Sequence changes at a nanobody interface with Cx9C motif-containing protein 4

The target is the mitochondrial Cx9C motif-containing protein 4 from Agaricomycetes, and the binder is a nanobody; each chain is numbered sequentially from its first residue.

Target sequence: MPSKPACQAEACDLQSCLNKHAYQPEKCDTVLRQLYECCDKFHTETSGSGESSACPQHSVVQRWLRNHPKGGA

Starting nanobody sequence: QVQLVESGGGSVQAGGSLRLSCAASGSLSDYVTVGWFRQAPGKEREGVAALTIVVSVPYYANSVKGRFTVSLDNAKNTVYLQMNSLKPEDTALYYCAATDRLPSVLGSTREWEYWGQGTQVTVSA

Predicted complex (target, then binder):
Amino acid sequence: MPSKPACQAEACDLQSCLNKHAYQPEKCDTVLRQLYECCDKFHTETSGSGESSACPQHSVVQRWLRNHPKGGA
Amino acid sequence: QVQLVESGGGSVQAGGSLRLSCAASGSLSDYVTVGWFRQAPGKEREGVAALTIVVSVPYYANSVKGRFTVSLDNAKNTVYLQMNSLKPEDTALYYCAATDRLPSVLGSTREWEYWGQGTQVTVSA
Repeated sequence: MPSKPACQAEACDLQSCLNKHAYQPEKCDTVLRQLYECCDKFHTETSGSGESSACPQHSVVQRWLRNHPKGGA
Repeated sequence: QVQLVESGGGSVQAGGSLRLSCAASGSLSDYVTVGWFRQAPGKEREGVAALTIVVSVPYYANSVKGRFTVSLDNAKNTVYLQMNSLKPEDTALYYCAATDRLPSVLGSTREWEYWGQGTQVTVSA
């Protein structure tokens, strides 16, 4: 039985956050990070061969996380 | 690094429609948000619409809500701005921009990393 795409719950959380904060999307920065952290784990666990519609490619996810360190500006 | 090129601008009578395209040399899906901005003569550049690409959530300035629609075609690596019921006050140079952040379109343009060169839209009465 096929499961939901990887990280779909995190993507839905981000969509809900953005719908709630349409004029202040920066309030959703933590939820965006949670999605990309999920995607990094997914790509690592599938050795880069897995795909999910909720996730950018692994190199994009890694670049984003490198450029937006947790707790940094 | 992405290069953004707008097209589809032109002259149209009030009430008409135009569709702007923002084509990218790199993958737009690598970014978080793509937005459309405009600058009328003598005015500051203002946000018009944005799309949070990763989850396809659109945002519109109140002045264009209901008339403009932003969308993404991943296969063509292109973001569109469909402009209906155009008014003379929509006359401006229209730009697309991209960022890997979640900026407010009403906020500072400095949060937008990449910009196109713009396409002119002129709406006559």

Structures and outcomes alike are computed: nothing here was measured in an assay, and every effect on binding is a model's prediction.

1. Relative to the baseline, here the starting nanobody, the candidate with valine 55 to arginine, leucine 102 to phenylalanine and proline 103 to methionine is predicted to associate far more weakly with the target. In the baseline, Val55 in CDR2 lies against target Ala11, Leu14 and Gln15, and Leu102 in CDR3 sits among target Leu18, Pro25, Cys28 and Leu32. Pro103 only grazes Pro25. The model finds no reliable placement for the candidate, so its new contacts cannot be read. A likely contributor is the charge that arginine brings to a largely nonpolar patch. The baseline stands.

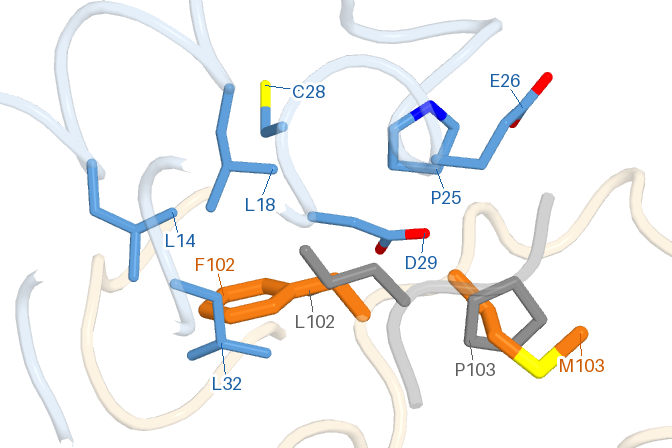
Leucine 102 to phenylalanine and proline 103 to methionine, laid onto the earlier design's pose near target Leu18, Pro25, Glu26 and Leu32, with the old side chains gray, the new ones orange and the target's residues blue. These views use one predicted model apiece and draw its polar contacts as dashes; the text counts only contacts that most of the models share.

2. In comparison to the baseline, the candidate carrying isoleucine 53 to valine, valine 57 to threonine and leucine 106 to serine is predicted to show a gain in affinity. Residue 53, in CDR2, has no steady target contact before or after. Thr57 keeps the packing on target Leu18 but gives up Gln15, and Ser106 in CDR3 loses the contact Leu106 made with Tyr23. Elsewhere, binder Val54 now packs on Leu35 and binder Asn62 on Tyr23, which may compensate. The three substitutions are not separable. All are carried forward in the new baseline.

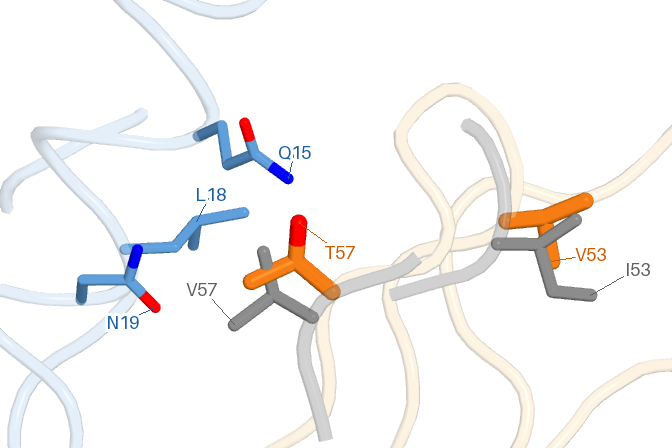
Valine 57 to threonine and isoleucine 53 to valine, shown with target Gln15, Leu18 and Asn19.

3. The complex formed by the target and the candidate bearing threonine 57 to histidine and serine 104 to isoleucine is predicted to be much looser than with the baseline. His57 still packs on target Leu18 and adds Asn19, so lost contact at that position does not explain the result. In CDR3, the Ser104 side chain had hydrogen-bonded to the backbone of target Tyr23; Ile104 rests on Glu26 instead. Isoleucine's side chain cannot form hydrogen bonds, which may be part of the cost. The baseline is unchanged.

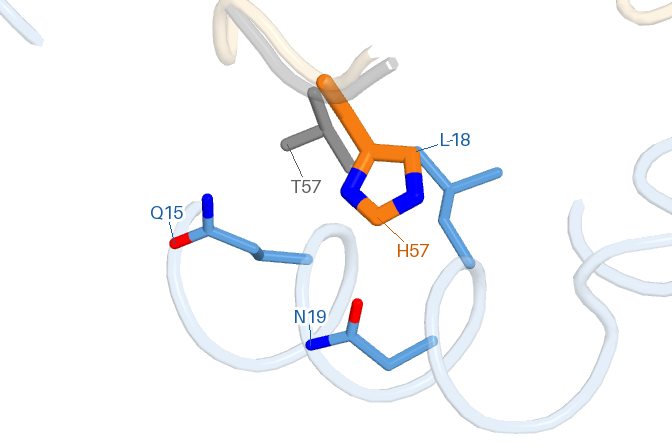
Threonine 57 to histidine, shown with target Gln15, Leu18 and Asn19.

4. As a result of threonine 57 to alanine, proline 103 to tryptophan and valine 105 to phenylalanine, affinity is predicted to fall sharply. Ala57 makes only slight contact with target Leu18, probably because its side chain is smaller. Trp103 touches Pro25 no more than proline did, and residue 105 has no steady contact in either form. Binder Tyr59 also loses its packing on target Ala22, and the backbone hydrogen bond between binder Leu102 and target Glu26 disappears. No single substitution can be blamed, and the baseline is kept.

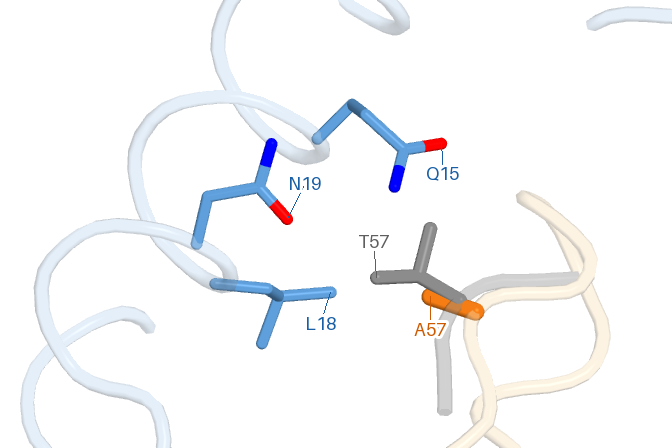
Threonine 57 to alanine, shown with target Gln15, Leu18 and Asn19.

5. The candidate scored next carries valine 55 to aspartate and leucine 102 to methionine; the predicted verdict is strongly detrimental. Baseline Val55 packs on target Ala11 and Leu14, while Leu102 covers Pro25, Cys28 and Leu32 and shares a backbone hydrogen bond with Glu26. The candidate's pose is too uncertain to show what replaces these contacts. A negative charge is a poor match for Ala11 and Leu14, a plausible reason for the loss, though the pair leaves methionine's own effect open. The baseline remains.

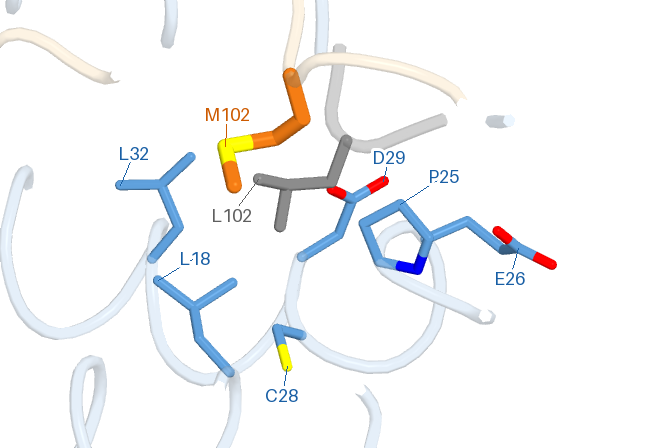
Leucine 102 to methionine, shown with target Leu18, Pro25, Glu26, Cys28 and Leu32.

6. Relative to the baseline, proline 103 to leucine and serine 104 to tryptophan are together predicted to weaken the association with the target. Leu103 still only brushes target Pro25. Trp104 packs on Tyr23 and Pro25, but the side-chain hydrogen bond from Ser104 to the Tyr23 backbone is gone. Binder Asn62 also loses its contacts with Tyr23, and the backbone bond between Leu102 and Glu26 is lost. The added aromatic surface apparently does not repay these losses. The baseline is retained.

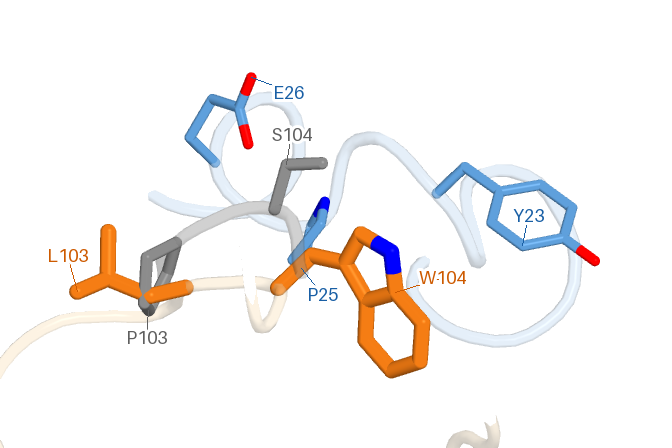
Serine 104 to tryptophan and proline 103 to leucine, shown with target Tyr23, Pro25 and Glu26.

7. In comparison to the baseline, the candidate carrying serine 29 to glycine, valine 54 to glycine and aspartate 100 to leucine is predicted to show a large loss of affinity. Ser29 in CDR1 has only light contact with target Pro56 and Val60. Val54 packs on Leu35 and Pro56, and Asp100 in CDR3 packs on Trp64 and His68 while its backbone hydrogen-bonds to Trp64. No trustworthy pose exists for the candidate. Glycine at position 54 removes a nonpolar side chain from the interface, which may contribute. None of the changes is kept.

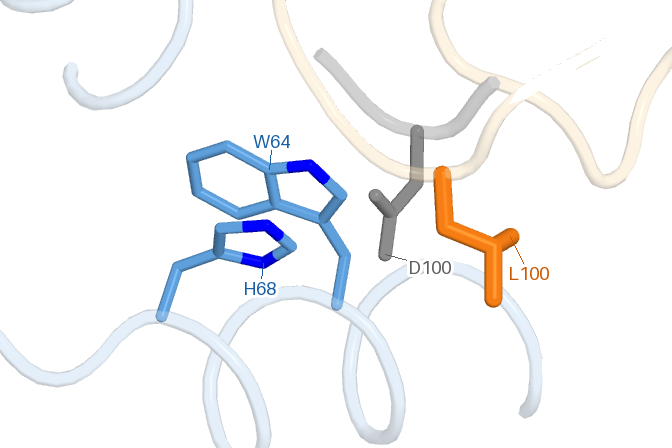
Aspartate 100 to leucine, laid onto the earlier design's pose beside target Trp64 and His68.

8. The complex formed by the target and the candidate bearing serine 29 to methionine, valine 32 to phenylalanine and proline 103 to leucine is predicted to be much looser than with the baseline. Val32 in CDR1 packs on target Leu32, whereas Ser29 and Pro103 are peripheral. The model cannot settle on a pose for the candidate. Phenylalanine is nonpolar like valine but bulkier, so crowding near Leu32 is possible, though the other two changes may share the blame. The baseline carries on.

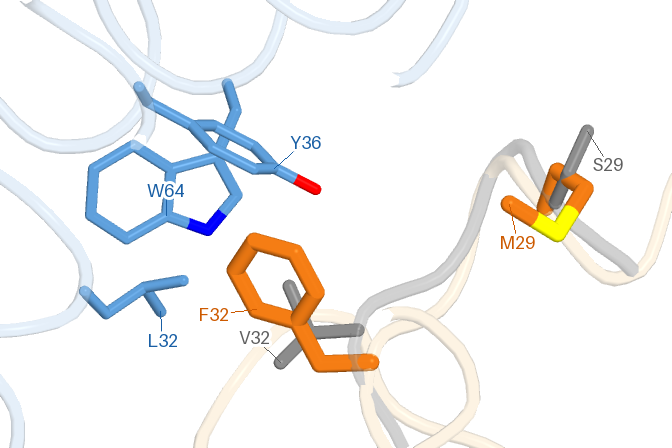
Valine 32 to phenylalanine and serine 29 to methionine, shown with target Leu32, Tyr36 and Trp64.

9. As a result of aspartate 30 to glutamate and tyrosine 59 to serine, affinity is predicted to hold at about the same level. In CDR1, Asp30 only skims target Val60 and Arg63; Glu30 packs on Val60, forms a salt bridge with Arg63 and hydrogen-bonds to it through its backbone. In CDR2, Ser59 gives up most of the packing Tyr59 had on Ala22 and Pro25. The new charge pairing may offset the lost aromatic contact. Neither change enters the baseline.

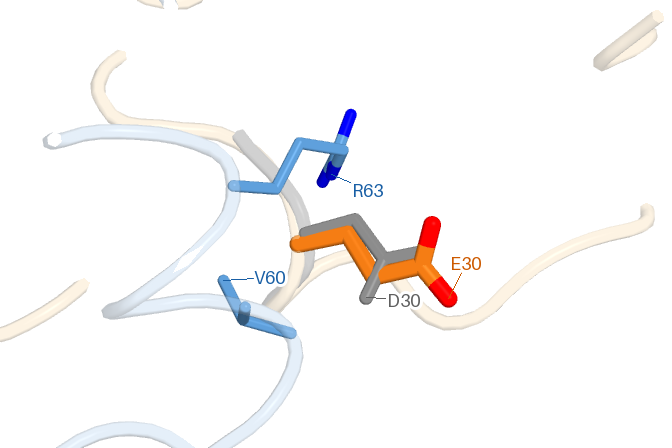
Aspartate 30 to glutamate, shown with target Val60 and Arg63.

10. The next candidate, scored with valine 54 to leucine and leucine 102 to glycine, receives a strongly detrimental predicted verdict. Baseline Val54 packs on target Leu35 and Pro56, and Leu102 on Pro25, Cys28 and Leu32. The candidate has no dependable pose. Glycine leaves no side chain to cover the nonpolar surface under residue 102, a likely part of the loss; the effect of leucine at position 54 cannot be separated from it. The baseline is not replaced.

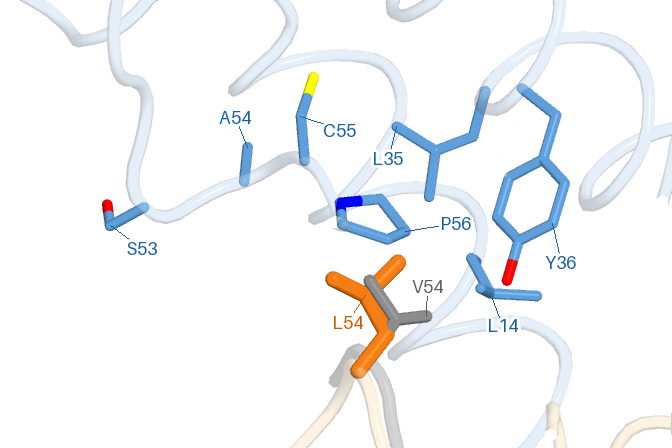
Valine 54 to leucine, shown with target Leu14, Leu35, Tyr36 and Pro56.

11. Relative to the baseline, arginine 101 to serine, leucine 102 to tryptophan and serine 104 to leucine are together predicted to weaken the association with the target severely. Arg101 had only marginal contact with target His68. Leu102 held the Pro25, Cys28 and Leu32 patch, and the Ser104 side chain hydrogen-bonded to the Tyr23 backbone. The modelled pose is unreliable, so the new contacts are unknown. Tryptophan may be too large for the space leucine fills, but three neighboring changes obscure the cause. The baseline stays.

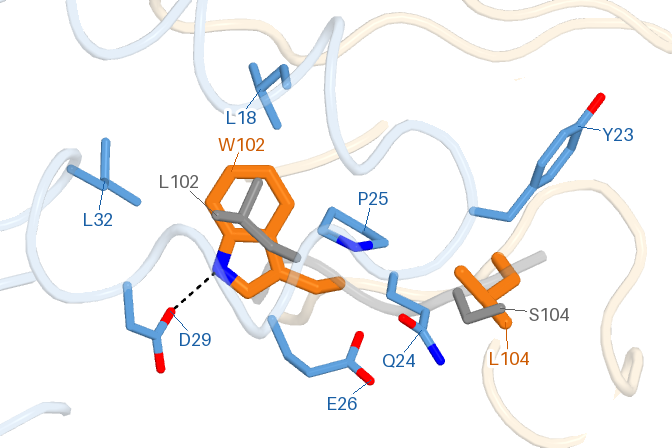
Leucine 102 to tryptophan and serine 104 to leucine, shown with target Leu18, Tyr23, Pro25, Glu26 and Leu32.

12. In comparison to the baseline, the candidate carrying threonine 52 to valine and glutamate 113 to aspartate is predicted to show a gain in affinity. Residue 52 in CDR2 packs on target Leu18 in both forms, and residue 113 in CDR3 has no steady target contact in either. Valine is less polar than threonine and so plausibly suits Leu18 better. Binder Lys65 also gains a hydrogen bond to target Tyr23. Both substitutions pass into the new baseline.

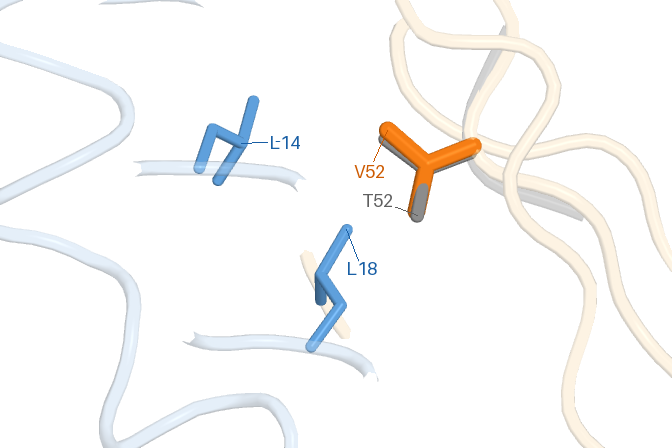
Threonine 52 to valine, shown with target Leu14 and Leu18.

13. The complex formed by the target and the candidate bearing arginine 101 to proline, leucine 102 to lysine and proline 103 to alanine is predicted to be much looser than with the baseline. Of the three original residues, only Leu102 has substantial contact, packing on target Pro25, Cys28 and Leu32. The candidate's pose cannot be trusted. Lysine places a positive charge where a nonpolar side chain had been, a probable contributor, although the changes on either side were not tested apart. The baseline persists.

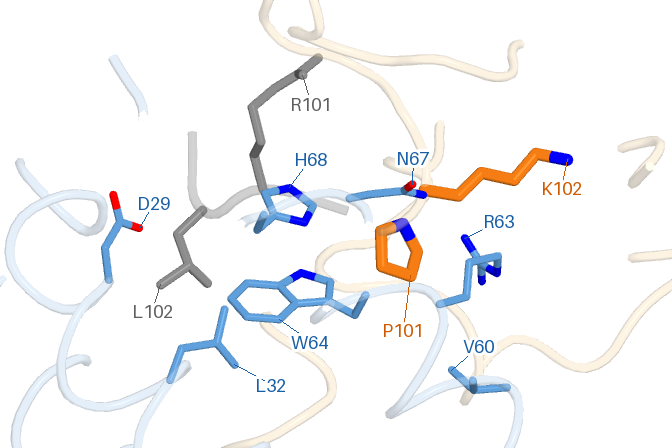
Leucine 102 to lysine and arginine 101 to proline, laid onto the earlier design's pose near target Asp29, Leu32, Arg63, Trp64 and His68.

14. As a result of serine 29 to threonine, tyrosine 59 to lysine and aspartate 100 to glycine, affinity is predicted to drop steeply. Lys59 packs on target Leu18 and Ala22, and its side chain hydrogen-bonds to the Leu18 backbone, but Pro25 is no longer covered. Gly100 keeps the backbone hydrogen bond to Trp64 and adds one to His68, yet loses the packing on both. With no side chain, glycine cannot restore that packing, which may matter here. Thr29 remains peripheral. The baseline is unaltered.

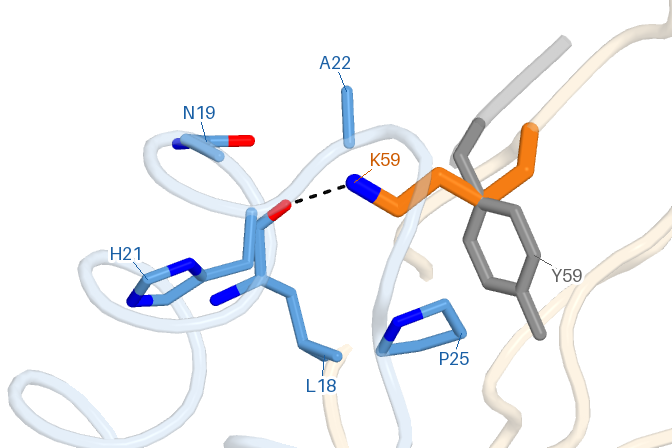
Tyrosine 59 to lysine, shown with target Leu18, Asn19, Ala22 and Pro25.

15. The candidate scored with leucine 102 to methionine, serine 104 to arginine and glutamate 111 to leucine has a beneficial predicted verdict. Met102 keeps target Pro25, Cys28 and Leu32 and adds Leu14, though the backbone hydrogen bond to Glu26 is lost. Arg104 exchanges serine's bond to the Tyr23 backbone for packing on Gln24 and Glu26 and a salt bridge with Glu26. That pairing of opposite charges is a likely source of the gain, but the changes came together. Residue 111 has no steady contact. All three join the new baseline.

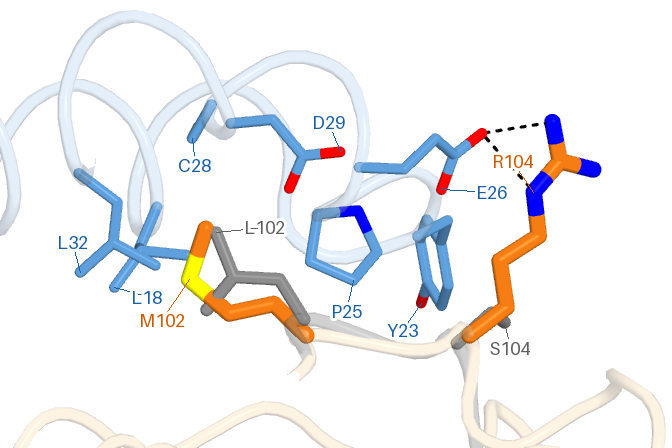
Leucine 102 to methionine and serine 104 to arginine, shown with target Leu18, Tyr23, Pro25, Glu26 and Leu32.

16. Relative to the baseline, valine 54 to proline, aspartate 100 to glutamate and proline 103 to lysine are together predicted to weaken the association with the target greatly. Val54 had packed on target Leu35 and Pro56, and Asp100 on Trp64 and His68. No secure pose emerges for the candidate. Glutamate keeps the negative charge of aspartate but is longer, so a poorer fit at position 100 is possible; the data do not isolate it. The baseline is preserved.

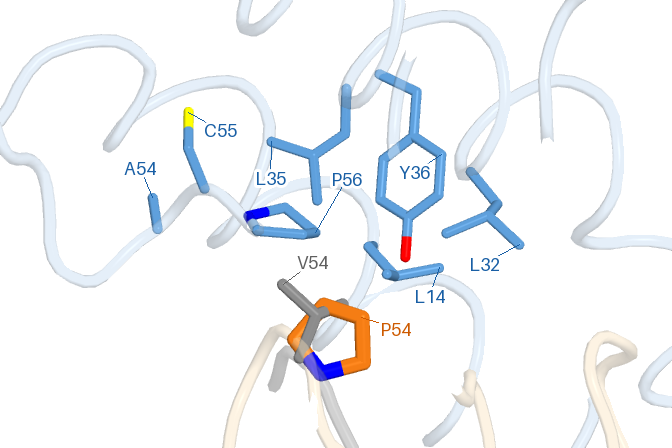
Valine 54 to proline, shown with target Leu14, Leu35, Tyr36 and Pro56.

17. In comparison to the baseline, the candidate carrying valine 55 to threonine and proline 103 to glutamate is predicted to show a large loss of affinity. Thr55 packs on target Leu14, Gln15 and Leu18 but no longer on Ala11, while Glu103 barely meets Pro25. Binder Asn62 loses its hydrogen bond to Tyr23, and binder Arg104 its packing on Gln24. Threonine's added polarity may suit this patch less well, but the contacts do not fully account for so large a drop. The baseline is left as it was.

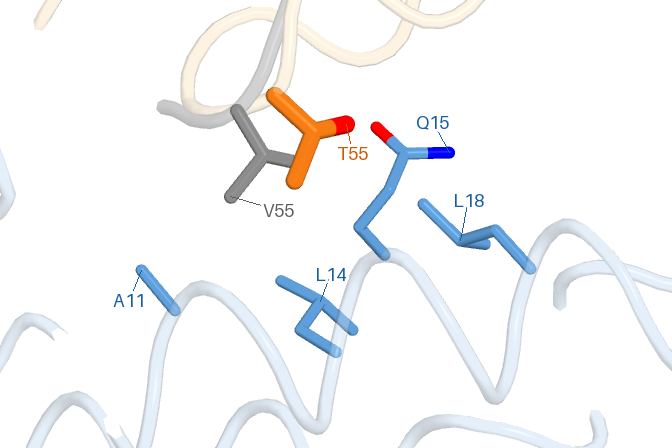
Valine 55 to threonine, shown with target Ala11, Leu14, Gln15 and Leu18.

18. The complex formed by the target and the candidate bearing serine 29 to asparagine, aspartate 100 to asparagine and proline 103 to threonine is predicted to be much looser than with the baseline. Asn100 retains the backbone hydrogen bond to target Trp64 but not the packing on Trp64 and His68. Asparagine is close to aspartate in size but uncharged, so the missing charge may contribute. Residues 29 and 103 stay marginal, and Met102 gains contact with Asp29. The baseline is again kept.

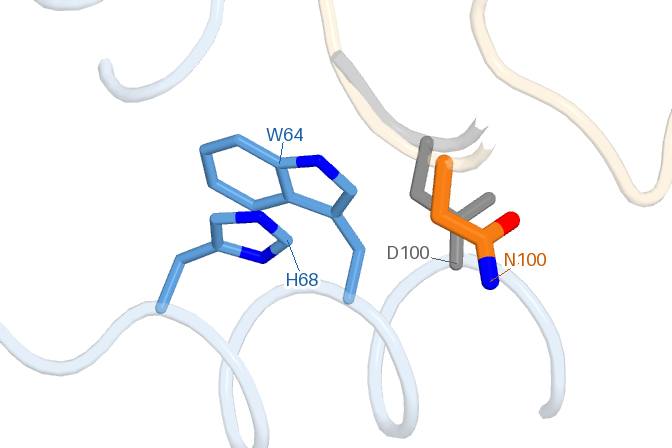
Aspartate 100 to asparagine, shown with target Trp64 and His68.

The overall best is therefore the baseline established with Met102, Arg104 and Leu111, which is predicted to bind far better than the starting nanobody.

Final nanobody sequence: QVQLVESGGGSVQAGGSLRLSCAASGSLSDYVTVGWFRQAPGKEREGVAALVVVVSTPYYANSVKGRFTVSLDNAKNTVYLQMNSLKPEDTALYYCAATDRMPRVSGSTRLWDYWGQGTQVTVSA

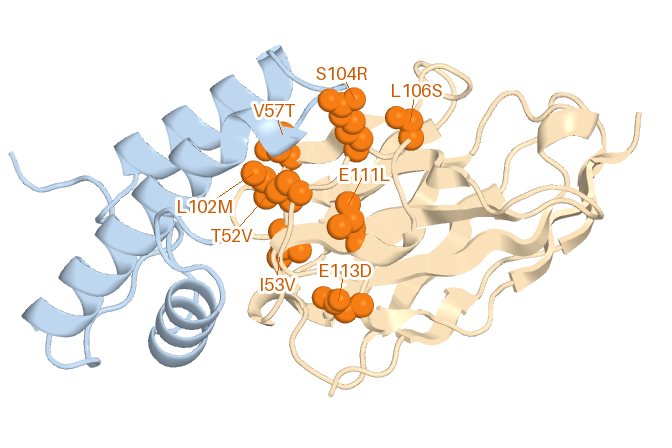
The whole final complex, with the target pale blue, the binder pale orange and the side chains that differ from the start as orange spheres.

What the predictions favor is a nonpolar center with polar and charged contacts around it. In CDR2, Val52 faces target Leu18, Val54 faces Leu35 and Pro56, and Val55 faces Ala11 and Leu14. Arginine, aspartate and threonine at position 55 all accompany large predicted losses, as do glycine, leucine and proline at position 54, so valine is the safer choice at both. Thr57 is also best kept, since histidine and alanine there appear only in much weaker candidates.

In CDR3, position 102 needs an uncharged, nonpolar side chain that covers Pro25, Cys28 and Leu32. Leucine and methionine both serve; phenylalanine, tryptophan, glycine and lysine occur only in failed combinations. Methionine also fails beside Asp55 yet succeeds beside Arg104, so its partners matter. Position 104 favors arginine, opposite Glu26, over isoleucine, tryptophan or leucine. Asp100 should stay: leucine, glycine, glutamate and asparagine all coincide with large losses, and neither its charge nor its backbone bond to Trp64 seems sufficient alone.

At the edge, Val32 is best left in place, while Tyr59 and Asp30 may allow some exchange, because Ser59 with Glu30 leaves predicted affinity about level. Pro103 touches the target little, yet every candidate that replaces it is predicted to be weaker. As it was never changed alone, keeping it is a precaution rather than a proven requirement. The same caution applies wherever substitutions were combined.